The target is a heavy-metal-associated domain-containing protein from Deinococci.

Target sequence: MADATARVLMGVRGMDTPEARERVMATLRFVPGVMEVTPGDAGRVAVEYDAGEITAMDLIRALRKIGFLAGME

Starting binder: SRAARIDRGIEQVLAAHARSHAYDTRQIARVRRQNAPGDPAGERQIRRYKREFAQLRRMFQRRYSELYRLAQQ

Modelled complex:
């Protein structure tokens, strides 16, 4: 399944404080199928994930559930 | 209101995408249980489900992108 690895850069609206950034990144790290979450430029995070198990839309949905609007870059 | 309609549309797209992905995942699992490993008919059926989900994912992503843009106004 390593051949299904994908990477997405997401813009996350409202991620303006260190606390908000940590909450977003912690949430994404707990999504099954996520392999790595790294900070990007302001308001962005990069996620490496198993595209055979989850999709970028699942990541967006996870962030919506905690109050953040996100989009793919 | 317009804002409430856009927010509801976002939830509907994300939920519909999640349901579609879950359905295809369940069907692929069923095919794997019901066929000998490597059976050509089973493999064709799995490829069909994967292709169908990929097409649906593109549709959901386009719709989400439209709603995301509107929500940022």
């Amino acid at each position: 399944m390593a051949d299904a690895t994908a990477r997405v850069l997401m813009g996350v609206r409202g991620m303006d404080t260190p606390e908000a950034r940590e909450r977003v990144m912690a949430t994404l790290r707990f999504v099954p199928g996520v392999m790595e979450v790294t900070p990007g430029d302001a308001g962005r995070v990069a996620v490496e994930y198993d595209a055979g198990e989850i999709t970028a839309m699942d990541l967006i949905r996870a962030l919506r559930k905690i109050g953040f609007l996100a989009g793919m870059e | 209101s317009r804002a409430a309609r856009i927010d509801r549309g976002i939830e509907q797209v994300l939920a519909a995408h999640a349901r579609s992905h879950a359905y295809d995942t369940r069907q692929i699992a069923r095919v794997r249980r019901q066929n000998a490993p490597g059976d050509p008919a089973g493999e064709r059926q799995i490829r069909r489900y994967k292709r169908e989900f990929a097409q649906l994912r593109r549709m959901f992503q386009r719709r989400y992108s439209e709603l995301y843009r509107l929500a940022q106004q």

All structures and binding outcomes here were computed, and none was measured in an experiment.

## Trial 1: His21

With glutamine in place of His21, in the binder's first helix, predicted recognition of the target was poorer. The histidine had only grazed target Glu53, Ile54, Thr55 and Asp58, and the glutamine made similarly faint contact with Asp58 and Arg61. Further along the helix, binder Leu14 lost its packing against target Met57 and Ile60, while binder Ile10 shifted from target Arg64 to Leu69. That loss of hydrophobic contact at Leu14 may have outweighed a new hydrogen bond from binder His17 to target Arg61. The starting design remained the running best.

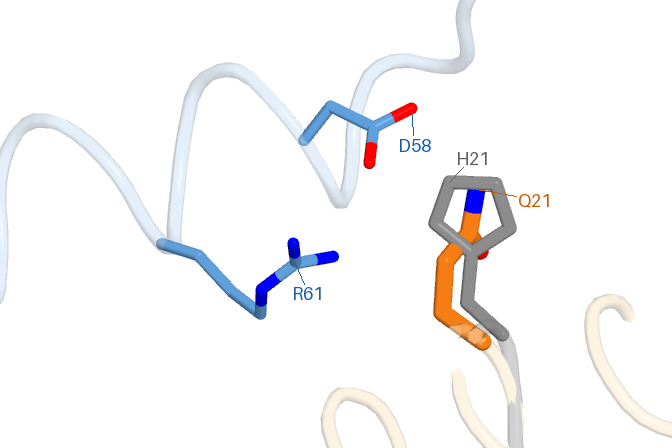
Glutamine (orange) in place of binder His21 (gray), with target Asp58 and Arg61 in blue and the old binder laid onto the new pose. Here and below, any dashes link polar atoms that lie close in one sampled model; the discussion ignores those that don't recur across predictions.

## Trial 2: Tyr68

With phenylalanine in place of Tyr68, in the second helix, the binder was predicted to roughly match the running best. Either ring lay against target Leu69, Ala70 and Gly71, so the hydroxyl that distinguishes them seemed to add little. Tyr68 stayed.

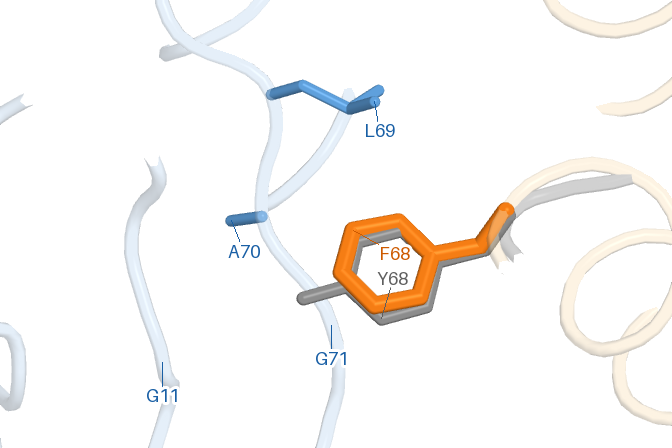
Phenylalanine in place of binder Tyr68, beside target Gly11, Leu69, Ala70 and Gly71.

## Trial 3: Gln72

Relative to the running best, leucine in place of Gln72 made the modelled interaction much stronger. At this position, at the end of the binder's second helix, glutamine had hardly reached Arg13 in a target loop, whereas leucine packed against it. Arginine has a hydrocarbon stem beneath its charged tip, which plausibly makes it a good partner for a nonpolar side chain. The gain came despite the loss of a backbone hydrogen bond from binder Ala71 to the same arginine. Leu72 was carried forward.

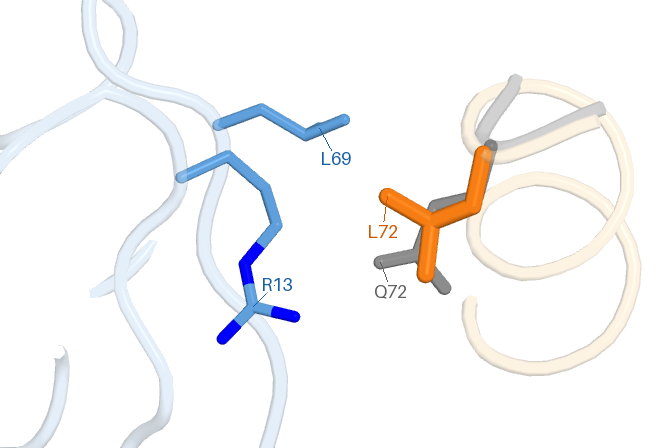
Leucine in place of binder Gln72, with target Arg13 and Leu69.

## Trial 4: Tyr64

Introducing alanine in place of Tyr64 was predicted to weaken binding severely. From the binder's second helix, the tyrosine had rested on Met57 and Ile60 of a target helix and hydrogen-bonded to the backbone of Ala70 in a target strand. A methyl group cannot span that distance, so the change probably removed an anchor. The variant could not be placed reliably on the target, leaving its contacts unknown. Tyr64 was kept.

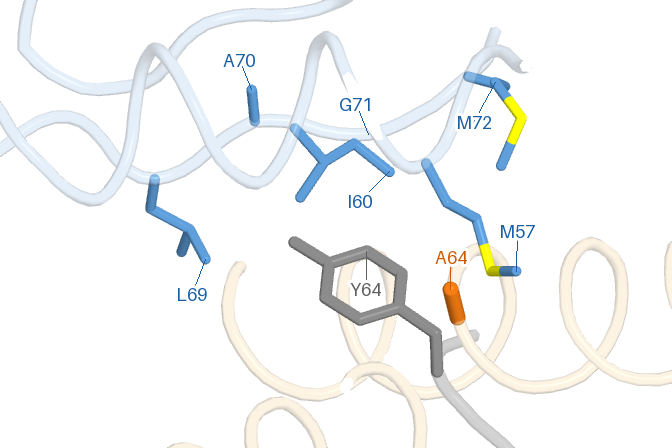
Alanine in place of binder Tyr64, with target residues including Met57, Ile60 and Ala70.

## Trial 5: Leu72

By the model's reckoning, the variant with histidine in place of Leu72 was a far weaker binder than the running best. Leucine had packed against target Arg13, but with histidine no trustworthy arrangement of the complex emerged. A polar, rigid ring may be a poor substitute for leucine against the arginine's stem, although there were no reliable contacts to confirm this. Leu72 stayed.

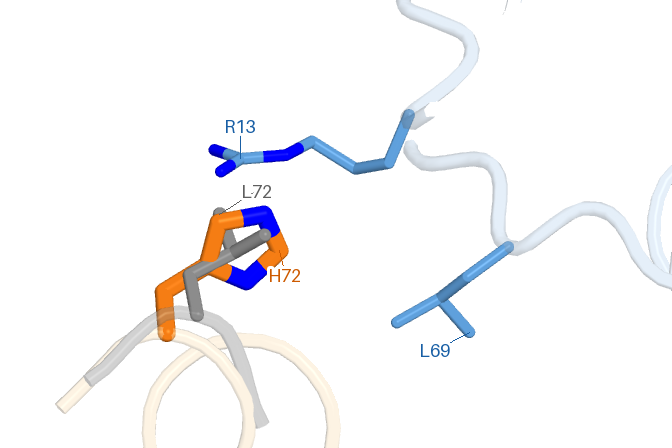
Histidine in place of binder Leu72, with target Arg13 and Leu69.

## Trial 6: Glu11

In the variant with aspartate in place of Glu11, computed recognition of the target was better. The glutamate, on the binder's first helix, had formed salt bridges with target Arg61 and Arg64, while the shorter aspartate paired only with Arg64. New packing appeared nearby, with binder Ile10, Leu14 and Ala18 meeting target Leu69, Arg64 and Arg61, respectively. Keeping the charge on a shorter side chain may have let the helix settle more snugly. Asp11 joined Leu72 in the running best.

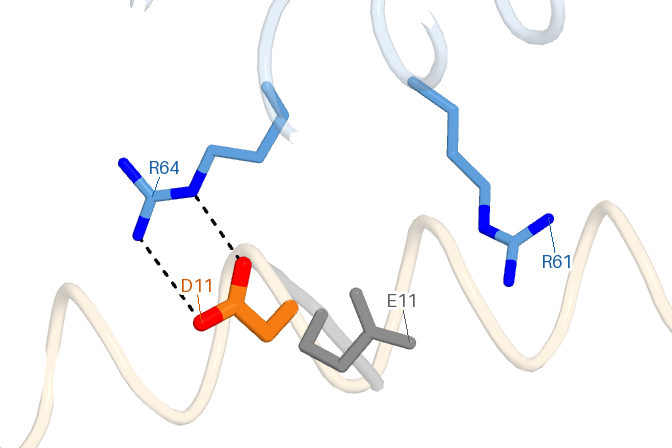
Aspartate in place of binder Glu11, beside target Arg61 and Arg64.

## Trial 7: Asp7

With serine in place of Asp7, early in the first helix, the binder came out about level with the running best in the prediction. A salt bridge to target Arg64 became a hydrogen bond to the same residue. A neutral polar contact was apparently enough, perhaps because binder Asp11 still offered that arginine a negative charge. The change was not adopted.

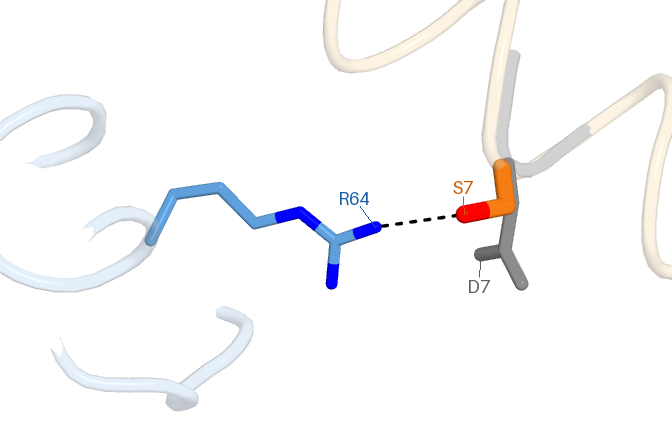
Serine in place of binder Asp7, beside target Arg64.

## Trial 8: Tyr68

Compared with the running best, valine in place of Tyr68 made the predicted interaction weaker. In this background the tyrosine hydrogen-bonded to target Arg13 as well as covering Leu69, Ala70 and Gly71, and valine reached only Leu69. Hydrogen bonds also disappeared from binder His17 to target Thr55, and from binder His21 to target Glu53 and Asp58. Alanine and glycine leave a strand fairly flat and exposed, which probably suits a broad ring better than a short, branched side chain. Tyr68 was retained.

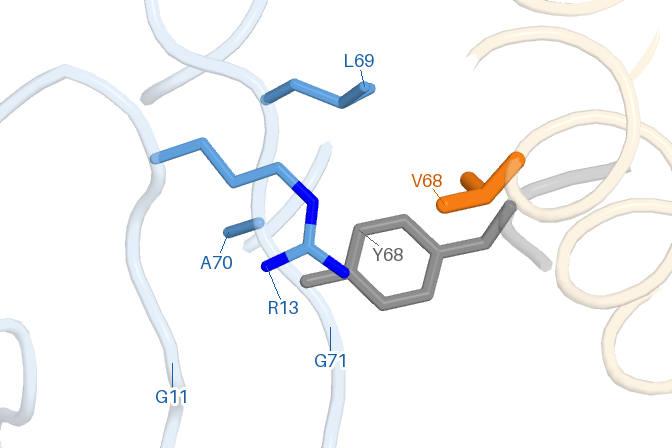
Valine in place of binder Tyr68, with target Gly11, Arg13, Leu69, Ala70 and Gly71.

## Trial 9: Leu14

Putting phenylalanine in place of Leu14 was predicted to weaken binding. From the binder's first helix, both side chains contacted Met57, Ile60, Arg61 and Arg64 on the target helix. The differences lay around them: binder Ile10 left target Leu69, binder Ala18 left target Arg61, and binder His21 lost its hydrogen bond to target Asp58. The bulkier ring may have propped the helices apart. Leu14 stayed.

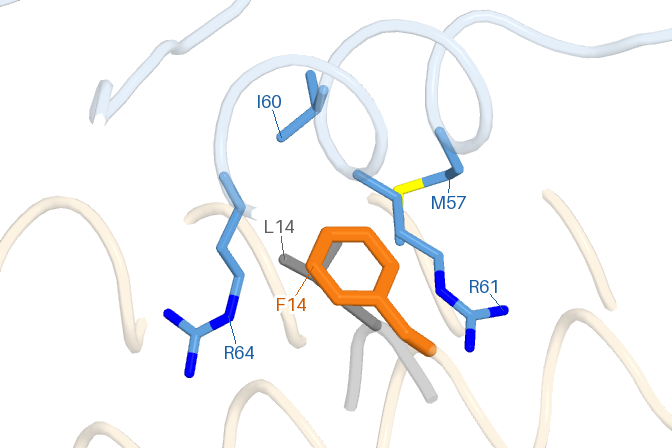
Phenylalanine in place of binder Leu14, against target Met57, Ile60, Arg61 and Arg64.

## Trial 10: Arg57

The model rated the variant with leucine in place of Arg57 a stronger binder than the running best. Old and new side chains, on the binder's second helix, both leaned on Thr55 in a target loop, while the packing of binder His17 moved from target Thr55 to Asp58. Leucine may suit the threonine's methyl group without bringing a charge into the interface, though the contacts alone did not establish why it helped. Leu57 was carried forward with Asp11 and Leu72.

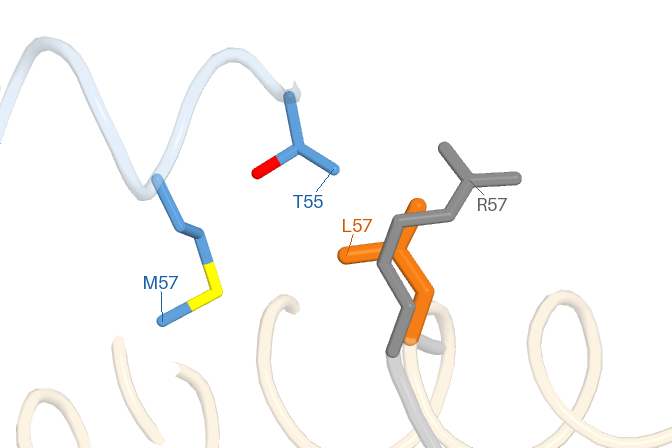
Leucine in place of binder Arg57, near target Thr55 and Met57.

## Trial 11: Gly9

With alanine in place of Gly9, predicted recognition of the target was essentially intact. Neither residue made a lasting contact with the target from this spot in the first helix. Alanine generally favors a helix more than glycine does, but no net benefit showed, and binder Ile10 lost its packing against target Arg64. Gly9 remained.

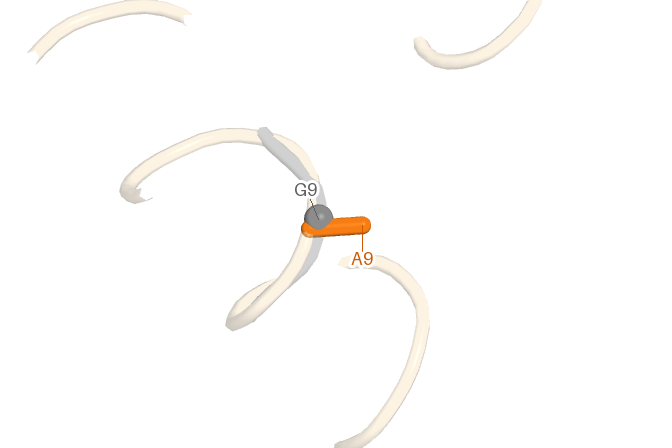
Alanine in place of binder Gly9, with no target residue close enough to draw.

## Trial 12: His17

With leucine in place of His17, in the first helix, the binder was predicted to underperform the running best. Histidine had hydrogen-bonded to target Thr55 and sat against Met57 and Asp58, and leucine kept only the Met57 contact. Binder His21 also lost its bond to the backbone of target Glu53, and binder Phe60 and Gln61 came away from target Met57 and Met72, respectively. This partly polar patch seemed to need a side chain that could hydrogen-bond as well as fill space. His17 was kept.

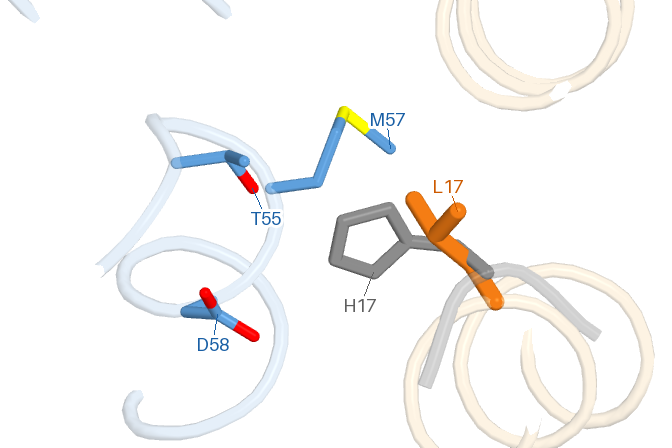
Leucine in place of binder His17, with target Thr55, Met57 and Asp58.

## Trial 13: Tyr64

Relative to the running best, arginine in place of Tyr64 made the computed interaction much weaker. As with alanine, there was no dependable pose from which to read new contacts. Arginine is long and can donate hydrogen bonds, but it is also flexible and charged, a likely mismatch for target Met57 and Ile60. Together the two variants suggested that the site favors a ring that covers those residues while reaching the backbone of target Ala70. Tyr64 stayed.

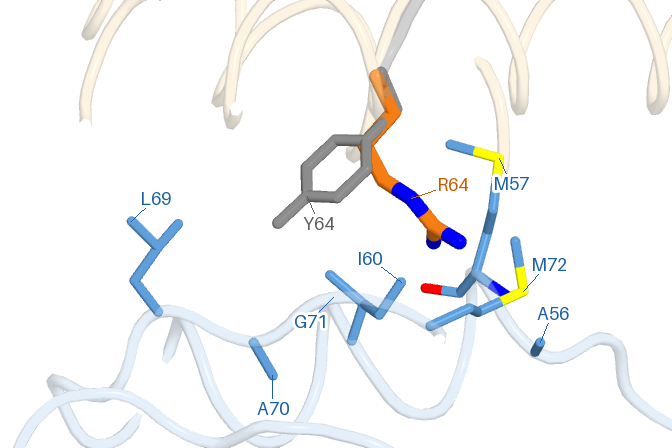
Arginine in place of binder Tyr64, laid onto the earlier design's pose, with target residues including Met57, Ile60 and Ala70.

## Trial 14: Ala29

Introducing arginine in place of Ala29 left predicted binding about the same. Neither side chain engaged the target steadily from this position late in the binder's first helix, which probably explains why the added size and charge mattered so little. The running best kept Ala29.

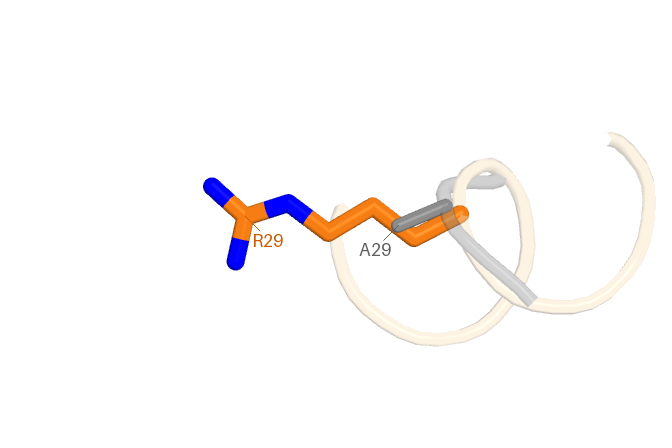
Arginine in place of binder Ala29, with no target residue near enough to show.

## Trial 15: Ile10

By the model's estimate, the variant with valine in place of Ile10 was about as good a binder as the running best. Isoleucine, on the first helix, had packed against target Arg64, and valine touched both Arg64 and Leu69. Either branched hydrophobic residue seemed adequate, and the added contact brought no clear advantage. Ile10 was retained.

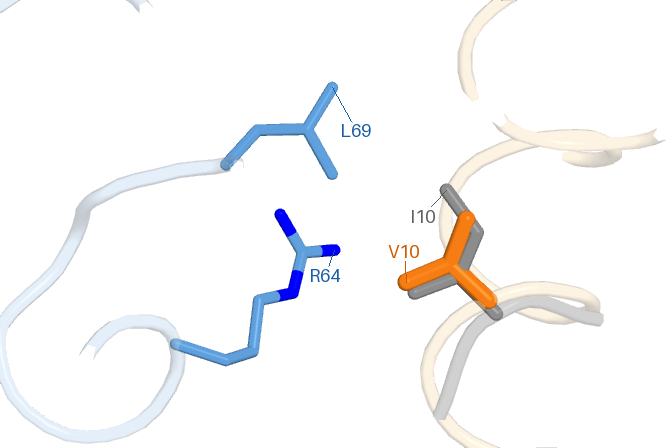
Valine in place of binder Ile10, beside target Arg64 and Leu69.

## Trial 16: Ala54

In the variant with arginine in place of Ala54, modelled recognition of the target was about unchanged. Its neighbors on the binder's second helix, Phe53 and Leu57, lay at the interface, but position 54 had no persistent target contact with either side chain. The arginine presumably stayed in solvent, and the change was not kept.

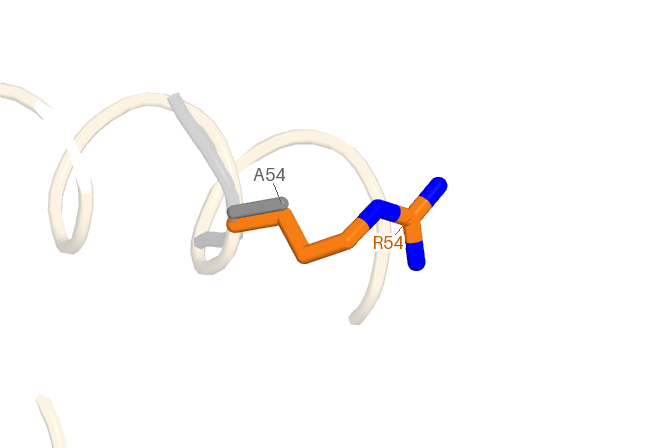
Arginine in place of binder Ala54, with no target residue within drawing range.

## Trial 17: Tyr68

With phenylalanine in place of Tyr68, now alongside Asp11, Leu57 and Leu72, the binder was again predicted to roughly match the running best. This time removing the hydroxyl cost a hydrogen bond to target Arg13, but phenylalanine packed against that arginine and still covered target Leu69, Ala70 and Gly71. Set beside the valine result, this pointed to the ring as the important feature. Tyr68 stayed.

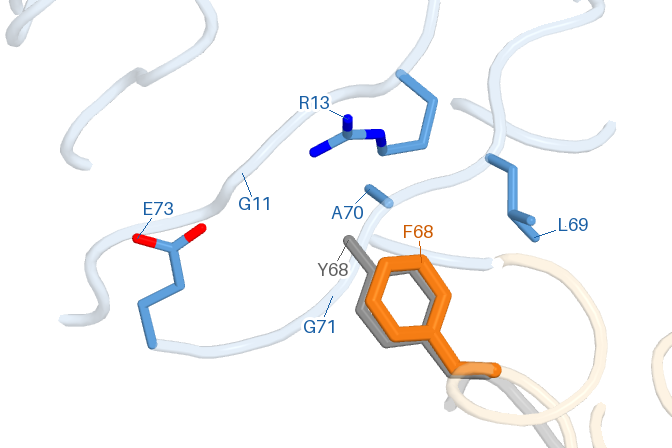
Phenylalanine in place of binder Tyr68, with target residues including Arg13, Leu69, Ala70 and Gly71.

## The overall best

The best design had aspartate in place of Glu11, leucine in place of Arg57 and leucine in place of Gln72. It was predicted to bind far better than the starting design, with a confidently modelled interface.

Final binder: SRAARIDRGIDQVLAAHARSHAYDTRQIARVRRQNAPGDPAGERQIRRYKREFAQLLRMFQRRYSELYRLALQ

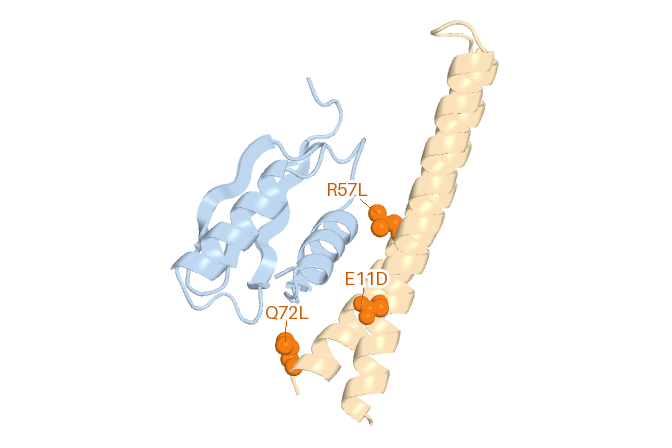
The whole final complex, with the target in pale blue, the binder in pale orange and the changed side chains Asp11, Leu57 and Leu72 as orange spheres.

## What this target wants

On the binder's second helix, the predictions favored aromatic and nonpolar side chains. The largest effects came at Tyr64, which spanned target Met57, Ile60 and the Ala70 backbone, and at Leu72, against target Arg13. Binder position 68 did well with either tyrosine or phenylalanine over target Leu69 to Gly71, and position 57 did better with leucine than arginine beside target Thr55.

On the first helix, they favored a close fit with polar partners around it. Binder Leu14 sat against the target helix, Asp11 paired with target Arg64, and His17 and His21 hydrogen-bonded to the target's stretch from Glu53 to Asp58. Binder position 7 accepted serine and position 10 valine, while the changes away from the interface, at 9, 29 and 54, made little difference.

The changes to avoid most, by these predictions, were alanine or arginine at binder position 64 and histidine at 72. Smaller but clear penalties came with valine at 68, a bulky phenylalanine at 14, leucine at 17 and glutamine at 21.